Engineer: The target is a bacterial RapZ C-terminal domain-containing protein, possibly just one domain of it. The site is formed mostly by helices and loops, with several arginines among a few hydrophobic side chains.

Target sequence: MSNTSSENNSPLCLRVFSFSYLSGMPHDDTEHGGGFVFDCRCLPNPGREERFFRKTGQDKEVVEFLEKCPKVEKFFQASLSLIQQAVSNYQEREFNHLMIAFGCTGGQHRSVYMAERVAKVLRNQEINVIVCHRECERWPK

Starting minibinder, 85 residues: MKEKVLSDEQMQERREKTKKSVLELLEKGLSDGEILEIMLRPSAAFAKKALKEAGRPEDSDEADNIFDSLQEAVWEAIEEYKKNQ

Backbone model:
Amino acid sequence: MSNTSSENNSPLCLRVFSFSYLSGMPHDDTEHGGGFVFDCRCLPNPGREERFFRKTGQDKEVVEFLEKCPKVEKFFQASLSLIQQAVSNYQEREFNHLMIAFGCTGGQHRSVYMAERVAKVLRNQEINVIVCHRECERWPK
Amino acid sequence: MKEKVLSDEQMQERREKTKKSVLELLEKGLSDGEILEIMLRPSAAFAKKALKEAGRPEDSDEADNIFDSLQEAVWEAIEEYKKNQ
Repeated sequence: MSNTSSENNSPLCLRVFSFSYLSGMPHDDTEHGGGFVFDCRCLPNPGREERFFRKTGQDKEVVEFLEKCPKVEKFFQASLSLIQQAVSNYQEREFNHLMIAFGCTGGQHRSVYMAERVAKVLRNQEINVIVCHRECERWPK
Repeated sequence: MKEKVLSDEQMQERREKTKKSVLELLEKGLSDGEILEIMLRPSAAFAKKALKEAGRPEDSDEADNIFDSLQEAVWEAIEEYKKNQ
């Protein structure tokens, strides 16, 4: 481009989903098709604790619980490493779309926490990120 | 041989009881979110009771597995109901 413009779009947009495995995986309709699906069901489940029944992976109390779990932290760091490598390669290749999905049983705690945390890191790196918590209309109120 | 807190038959029997409870709530017109909330406490209580009766810690992975299986039953009943509508 011979000049810079504030209207230039970043060519890469990440779509980061949280979902329930019982409702099925999100679908990638982009021309590239693909990305990552991470199964969070093996991680400690805060959803059995009554204090978290009406909380989500966006709520401070759930975040603090999950942050203290070494298994969760190790899973996050490994996932982030793969995602950041893909983002760098996609930017170099000028690919436009990358789907990242985190799934758990309810789509409320673990997957939501992972999606939010990944999105925060990538947004701090000025990556365009759209977050979709696919089960949010079903969350206990 | 590993001793289970619940046999496969006991677990399946509880899952069916859970599904019947969910069906009753669906027939009363409750939303998915309301049903999920209502079923959390009985599911957690059942897992706790099962571990206590087996003389095992209630905060074990085994309690989590029982709870998760009941959550799956709740979701299955909701989806089965919607498919039949």

How do they meet?

Analyst: The structures and outcomes here are all model predictions, plausible but unconfirmed by experiment. The binder's helix 2 lies against target Arg48, Glu50, Phe53, Arg54, Arg138 and Pro140. Its helix 3 runs from target Arg48 and Asn45 past Leu22 to Arg138.

Engineer: What does p.Ser60Glu do in helix 3?

Analyst: Predicted affinity is higher. Serine only grazes target Arg48, whereas the longer, negatively charged glutamate forms a salt bridge with it. That probably outweighs the loss of a backbone hydrogen bond from binder Glu58 to the same arginine. The mutation is carried forward.

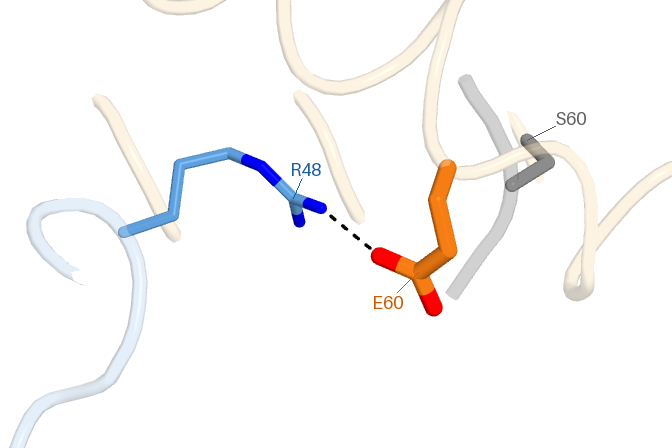
p.Ser60Glu beside target Arg48, with the old side chain gray, the new one orange and the target blue. Dashes in these pictures mark polar contacts in a single prediction; a bond that most other predictions lack is treated as absent in the text.

Engineer: And p.Ala63Asn, a turn further along?

Analyst: The predicted effect is negative compared with the best design so far. Both side chains rest against target Arg48, and binder Asp64 gains packing there. A larger, polar amide may suit this spot less well than a methyl group. Ala63 stays.

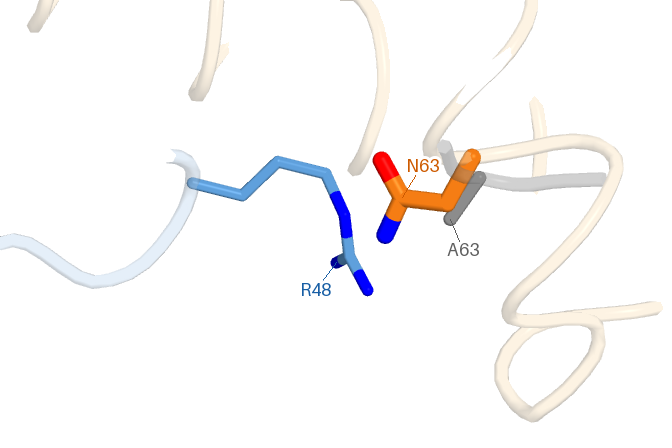
p.Ala63Asn beside target Arg48.

Engineer: How does p.Leu40Gln fare in helix 2?

Analyst: Predicted affinity is about the same. Glutamine lies against target Phe53 as leucine does, suggesting that this contact does not need a purely hydrophobic partner. The variant is not adopted.

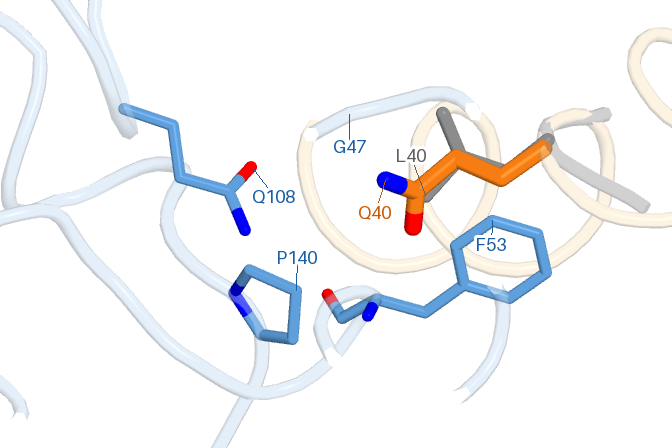
p.Leu40Gln with target Gly47, Phe53, Gln108 and Pro140.

Engineer: What about p.Glu72Phe in helix 3?

Analyst: Predicted affinity is much lower, so Glu72 stays. The ring still meets target Leu22, but binder Leu36 loses its packing against target Arg138, as does binder Phe67 against target Gly47. The bulk may shift how the helices sit.

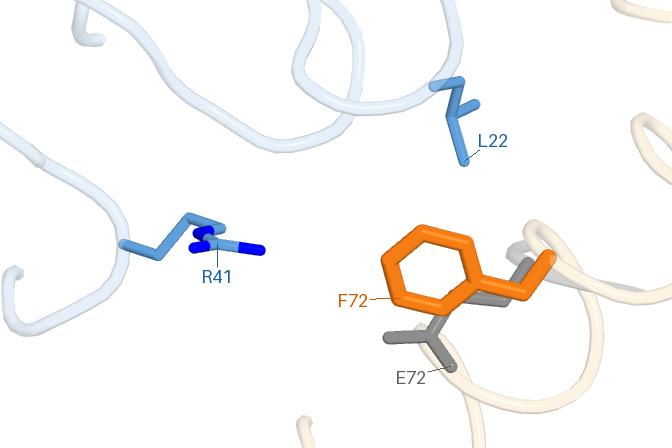
p.Glu72Phe with target Leu22 and Arg41.

Engineer: What happens with p.Ala63Ser?

Analyst: The predicted effect is strongly negative. Serine keeps the contact with target Arg48 and adds a hydrogen bond to it, while binder Asp64 gains packing there, so the contacts do not explain the drop. Together with the asparagine result, it suggests a cost for partly burying a polar group here. Alanine is retained.

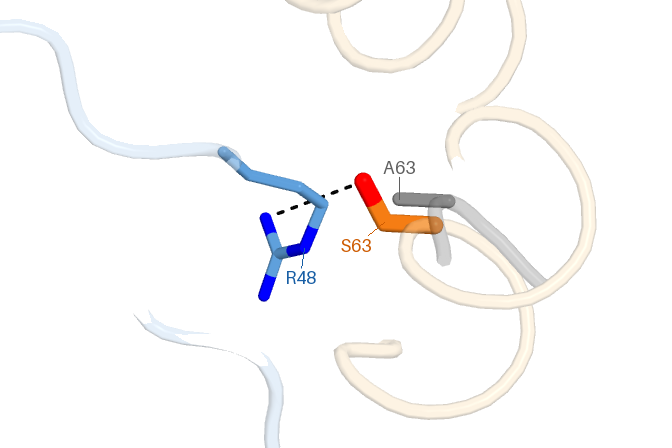
p.Ala63Ser beside target Arg48.

Engineer: And p.Gly33Lys in helix 2?

Analyst: The predicted effect is neutral, and glycine stays. Glycine lightly touches target Arg138; lysine brushes target Glu137, Arg138, Trp139 and Lys141 without engaging any firmly. Binder Leu36 loses its packing against Arg138.

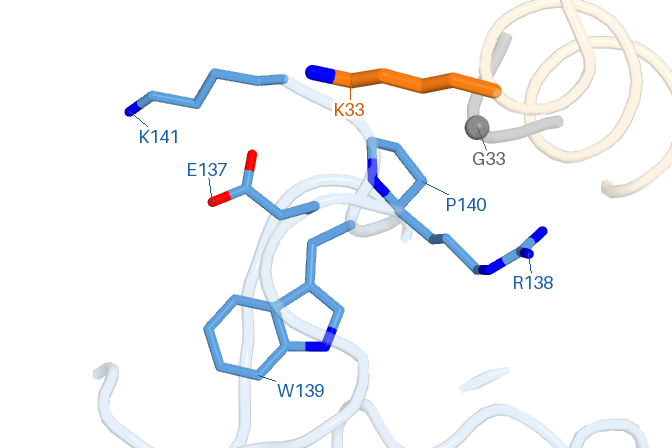
p.Gly33Lys with the target stretch from Glu137 to Lys141.

Engineer: What does p.Glu72Trp give?

Analyst: Much lower predicted affinity. Tryptophan reaches target Tyr21 as well as Leu22, but packing is lost between binder Leu36 and target Arg138, and between binder Ala63 and target Arg48. Both aromatics appear to disturb distant contacts, and both remove a negative charge near an arginine-rich surface. Glu72 remains.

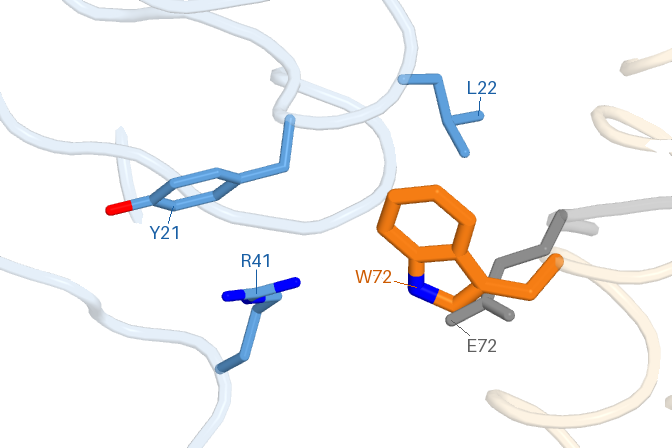
p.Glu72Trp with target Tyr21, Leu22 and Arg41.

Engineer: How about p.Phe67Met in helix 3?

Analyst: Predicted affinity is far lower. Phenylalanine covers target Gly47 and Arg48, while methionine keeps only Arg48. Glycine leaves its backbone exposed, and a flat ring probably covers that better than a flexible chain. New packing of binder Glu60 against Arg48 does not compensate, so Phe67 stays.

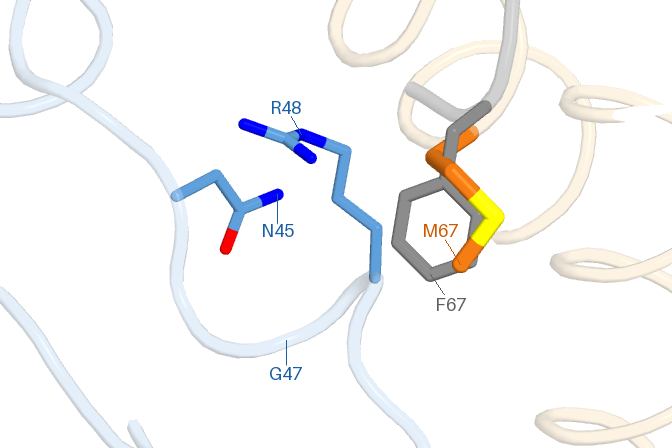
p.Phe67Met with target Asn45, Gly47 and Arg48.

Engineer: And p.Phe67Arg?

Analyst: The predicted effect is strongly negative, and the variant is dropped. Its modelled placement is too uncertain to describe contacts. Replacing the ring with a positive charge beside target Arg48 could cause repulsion, but that is an inference.

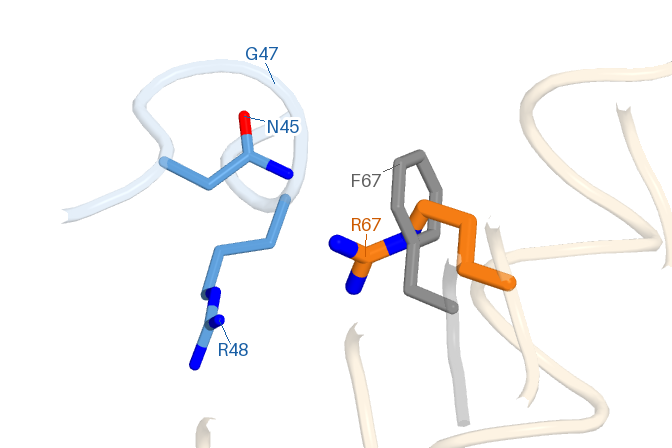
p.Phe67Arg with target Asn45, Gly47 and Arg48.

Engineer: What does p.Leu40Arg do?

Analyst: It gives higher predicted affinity. Arginine preserves leucine's contact with target Phe53 and adds hydrogen bonds to that residue's backbone and to target Gln108. Its long stem and polar tip seem to suit this mixed surface, although binder Leu36 loses its packing against target Arg138. The best design so far now carries p.Ser60Glu + p.Leu40Arg.

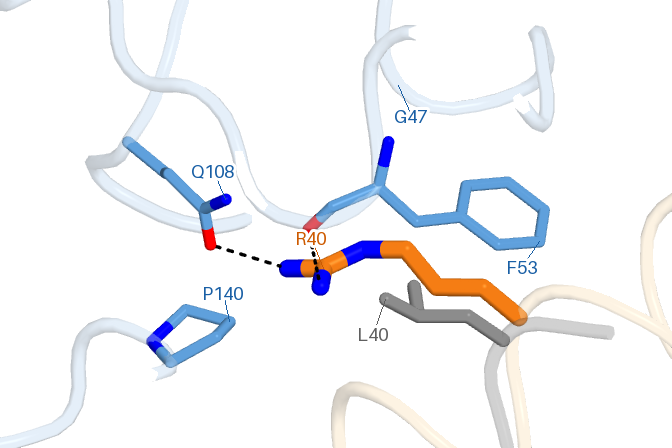
p.Leu40Arg with target Gly47, Phe53, Gln108 and Pro140.

Engineer: How does p.Trp75Asn fare in helix 3?

Analyst: Predicted affinity is lower. In the best design so far, Trp75 lies against target Leu22 and Arg138 and hydrogen-bonds to the Leu22 backbone. Asparagine keeps the Leu22 interactions but loses Arg138. A close approach of like charges, binder Lys82 and target Arg138, also disappears, apparently without enough benefit. Trp75 stays.

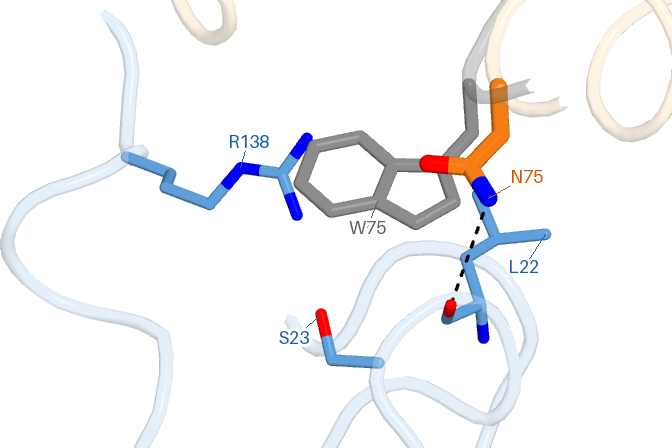
p.Trp75Asn with target Leu22, Ser23 and Arg138.

Engineer: And p.Arg40Phe?

Analyst: The predicted effect is strongly negative. The ring contacts target Arg48, Glu50 and Phe53 but cannot make arginine's hydrogen bonds. Binder Glu37 shifts its packing from target Arg54 and Pro140 to Phe53, which binder Arg41 no longer lies against. Both the missing bonds and the rearrangement may contribute. Arg40 is kept.

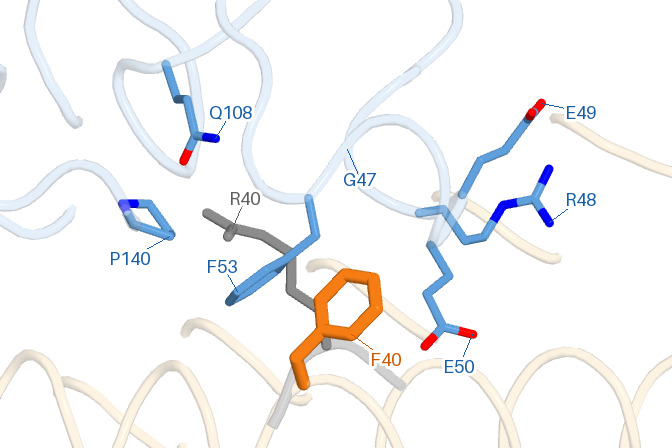
p.Arg40Phe among target residues including Arg48, Glu50, Phe53 and Gln108.

Engineer: What about p.Asp64Glu in helix 3?

Analyst: Predicted affinity is lower. Asp64 sits against target Asn45, hydrogen-bonds to its backbone and forms a salt bridge with target Arg48. Glutamate retains only the Asn45 packing. The charge is identical, so the extra methylene probably moves the carboxylate out of position. Aspartate stays.

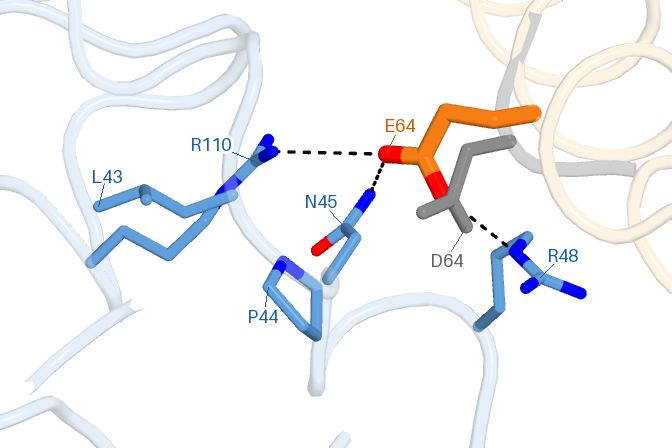
p.Asp64Glu with target Leu43, Pro44, Asn45, Arg48 and Arg110.

Engineer: What happens with p.Gly33Glu?

Analyst: Its predicted effect is negative, so Gly33 remains. Glutamate makes fuller contact with target Arg138 but forms no salt bridge, and binder Arg41 loses its packing against target Phe53. An acid placed near an arginine does not necessarily pair with it.

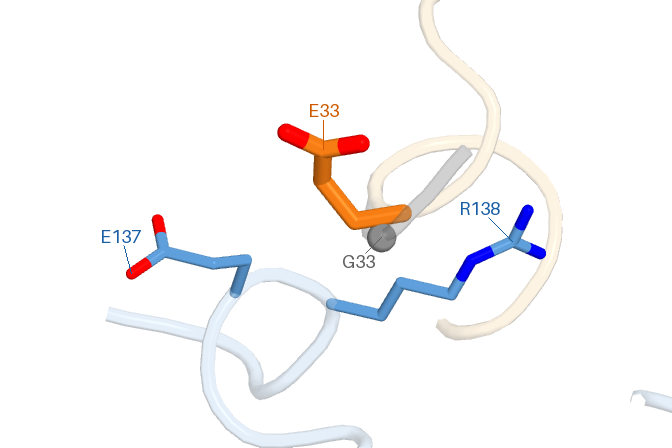
p.Gly33Glu with target Glu137 and Arg138.

Engineer: And p.Trp75Thr?

Analyst: Predicted affinity is essentially unchanged, and the variant is not adopted. Threonine still touches target Leu22 but gives up the backbone hydrogen bond and target Arg138. Binder Asp32 and Ile78 move against Leu22 as binder Glu72 leaves it, and binder Glu37 loses packing against target Arg54. Like charges separate at binder Lys82 and target Arg138 but approach at binder Glu60 and target Glu49. These shifts may balance out, so losing the ring cannot by itself explain the asparagine result.

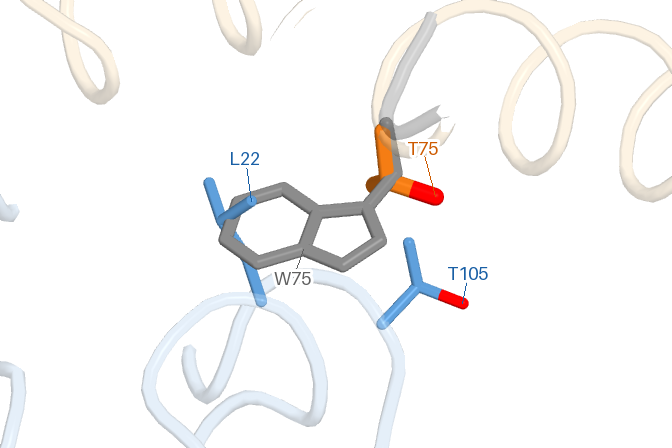
p.Trp75Thr with target Leu22 and Thr105, the old binder laid onto the new pose.

Engineer: What does p.Arg40Tyr give?

Analyst: Far lower predicted affinity, so Arg40 stays. No reliable arrangement emerges for the complex. As with phenylalanine, a rigid ring may be unable to reproduce arginine's bonds to target Phe53 and Gln108.

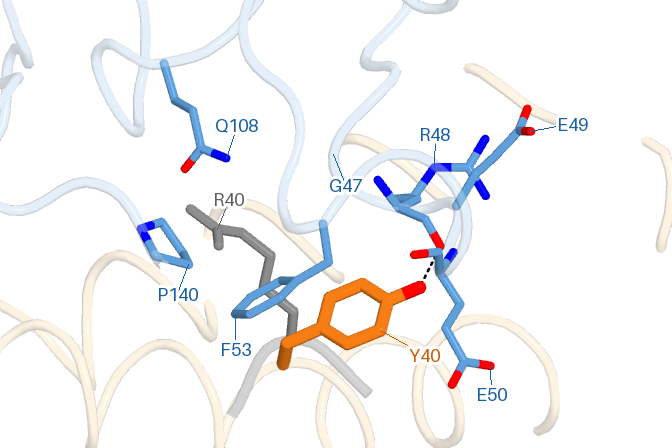
p.Arg40Tyr among target residues including Arg48, Glu50, Phe53 and Gln108.

Engineer: How about p.Gln71Glu in helix 3?

Analyst: The predicted effect is strongly positive. Glutamine skims target Leu22 and Thr105, whereas glutamate settles against Thr105, and binder Arg41 loses its packing against target Phe53. Those changes hardly explain so large a gain. The side chains are similar in size, so the new charge may suit the arginine-rich surroundings, though it forms no salt bridge. Glu71 joins the best design so far.

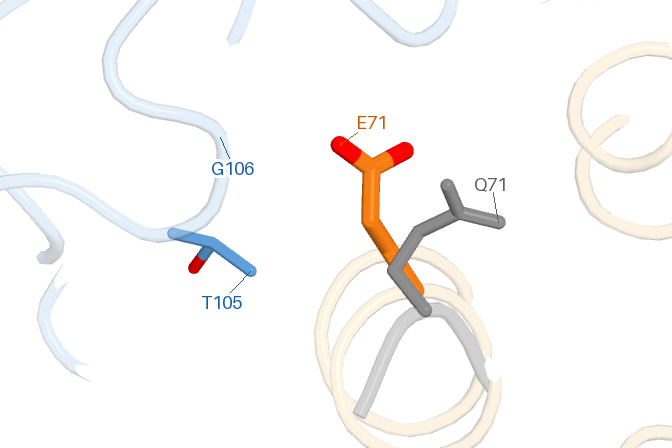
p.Gln71Glu with target Thr105 and Gly106.

Engineer: And p.Glu37Asp in helix 2?

Analyst: The predicted effect is neutral. The shorter acid keeps the salt bridge to target Arg54 and the packing against Arg54 and Pro140, so either length appears to serve. Glu37 is retained.

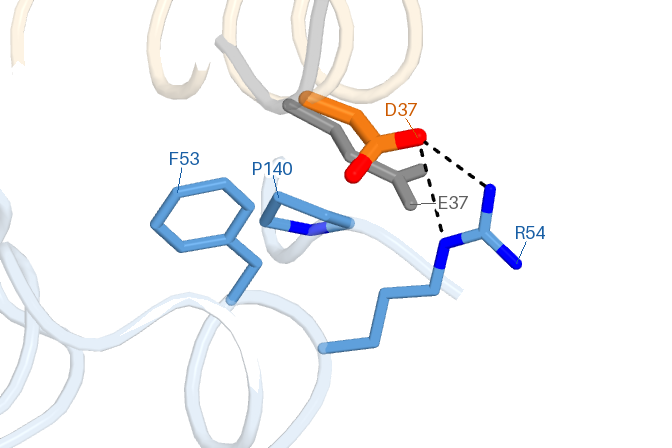
p.Glu37Asp with target Phe53, Arg54 and Pro140.

Engineer: What does p.Asp64Met do?

Analyst: Predicted affinity is lower, and Asp64 stays. Methionine rests against target Asn45 and Arg48 without aspartate's hydrogen bond or salt bridge. Salt bridges from binder Asp61 to target Lys71 and binder Asp68 to target Arg110 also vanish, as does binder Ala63's packing against Arg48, although binder Arg41 regains target Phe53. Aspartate seems to help hold this polar network in place.

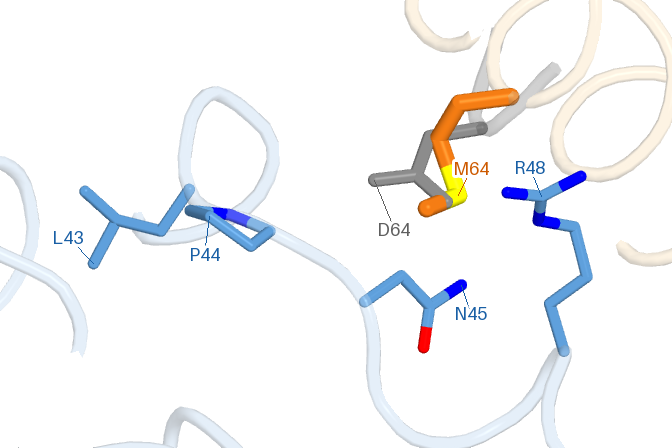
p.Asp64Met with target Leu43, Pro44, Asn45 and Arg48.

Engineer: Which design is best overall?

Analyst: The one with p.Leu40Arg + p.Ser60Glu + p.Gln71Glu. Its predicted affinity is much higher than the starting design's, and its interface is modelled with confidence.

Final sequence: MKEKVLSDEQMQERREKTKKSVLELLEKGLSDGEILEIMRRPSAAFAKKALKEAGRPEDEDEADNIFDSLEEAVWEAIEEYKKNQ

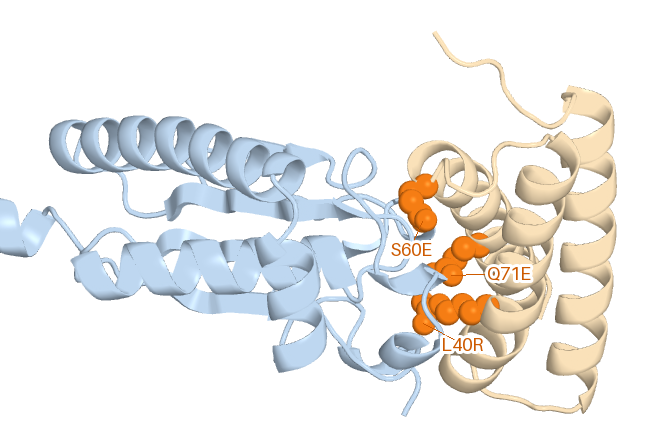
The final complex, with the target pale blue, the binder pale orange and the side chains from p.Leu40Arg + p.Ser60Glu + p.Gln71Glu as orange spheres.

Engineer: So what does this target want from a binder?

Analyst: The predictions favor an acidic helix 3, with Glu60 and the short Asp64 pairing with target Arg48, and Glu71 against target Thr105. Among these acids, they favor a small nonpolar Ala63 and a Phe67 ring over target Gly47 and Arg48. On helix 2, they favor Arg40, which combines packing and hydrogen bonding around target Phe53 and Gln108, and accept either acid at position 37 opposite target Arg54.

Binder Asp32 and Glu79 also pair with target Arg138, binder Arg41 with target Glu50, and binder Asp61 and Asp68 with target Lys71 and Arg110, though no variant tests those positions. Binder Trp75 covers a broad patch around target Leu22, yet threonine does about as well.

In the binder, the predictions argue against aromatics at 40 or 72, serine or asparagine at 63, glutamate or methionine at 64, methionine or arginine at 67, and asparagine at 75. They also disfavor glutamate at 33, so negative charge appears to help only where it is well placed.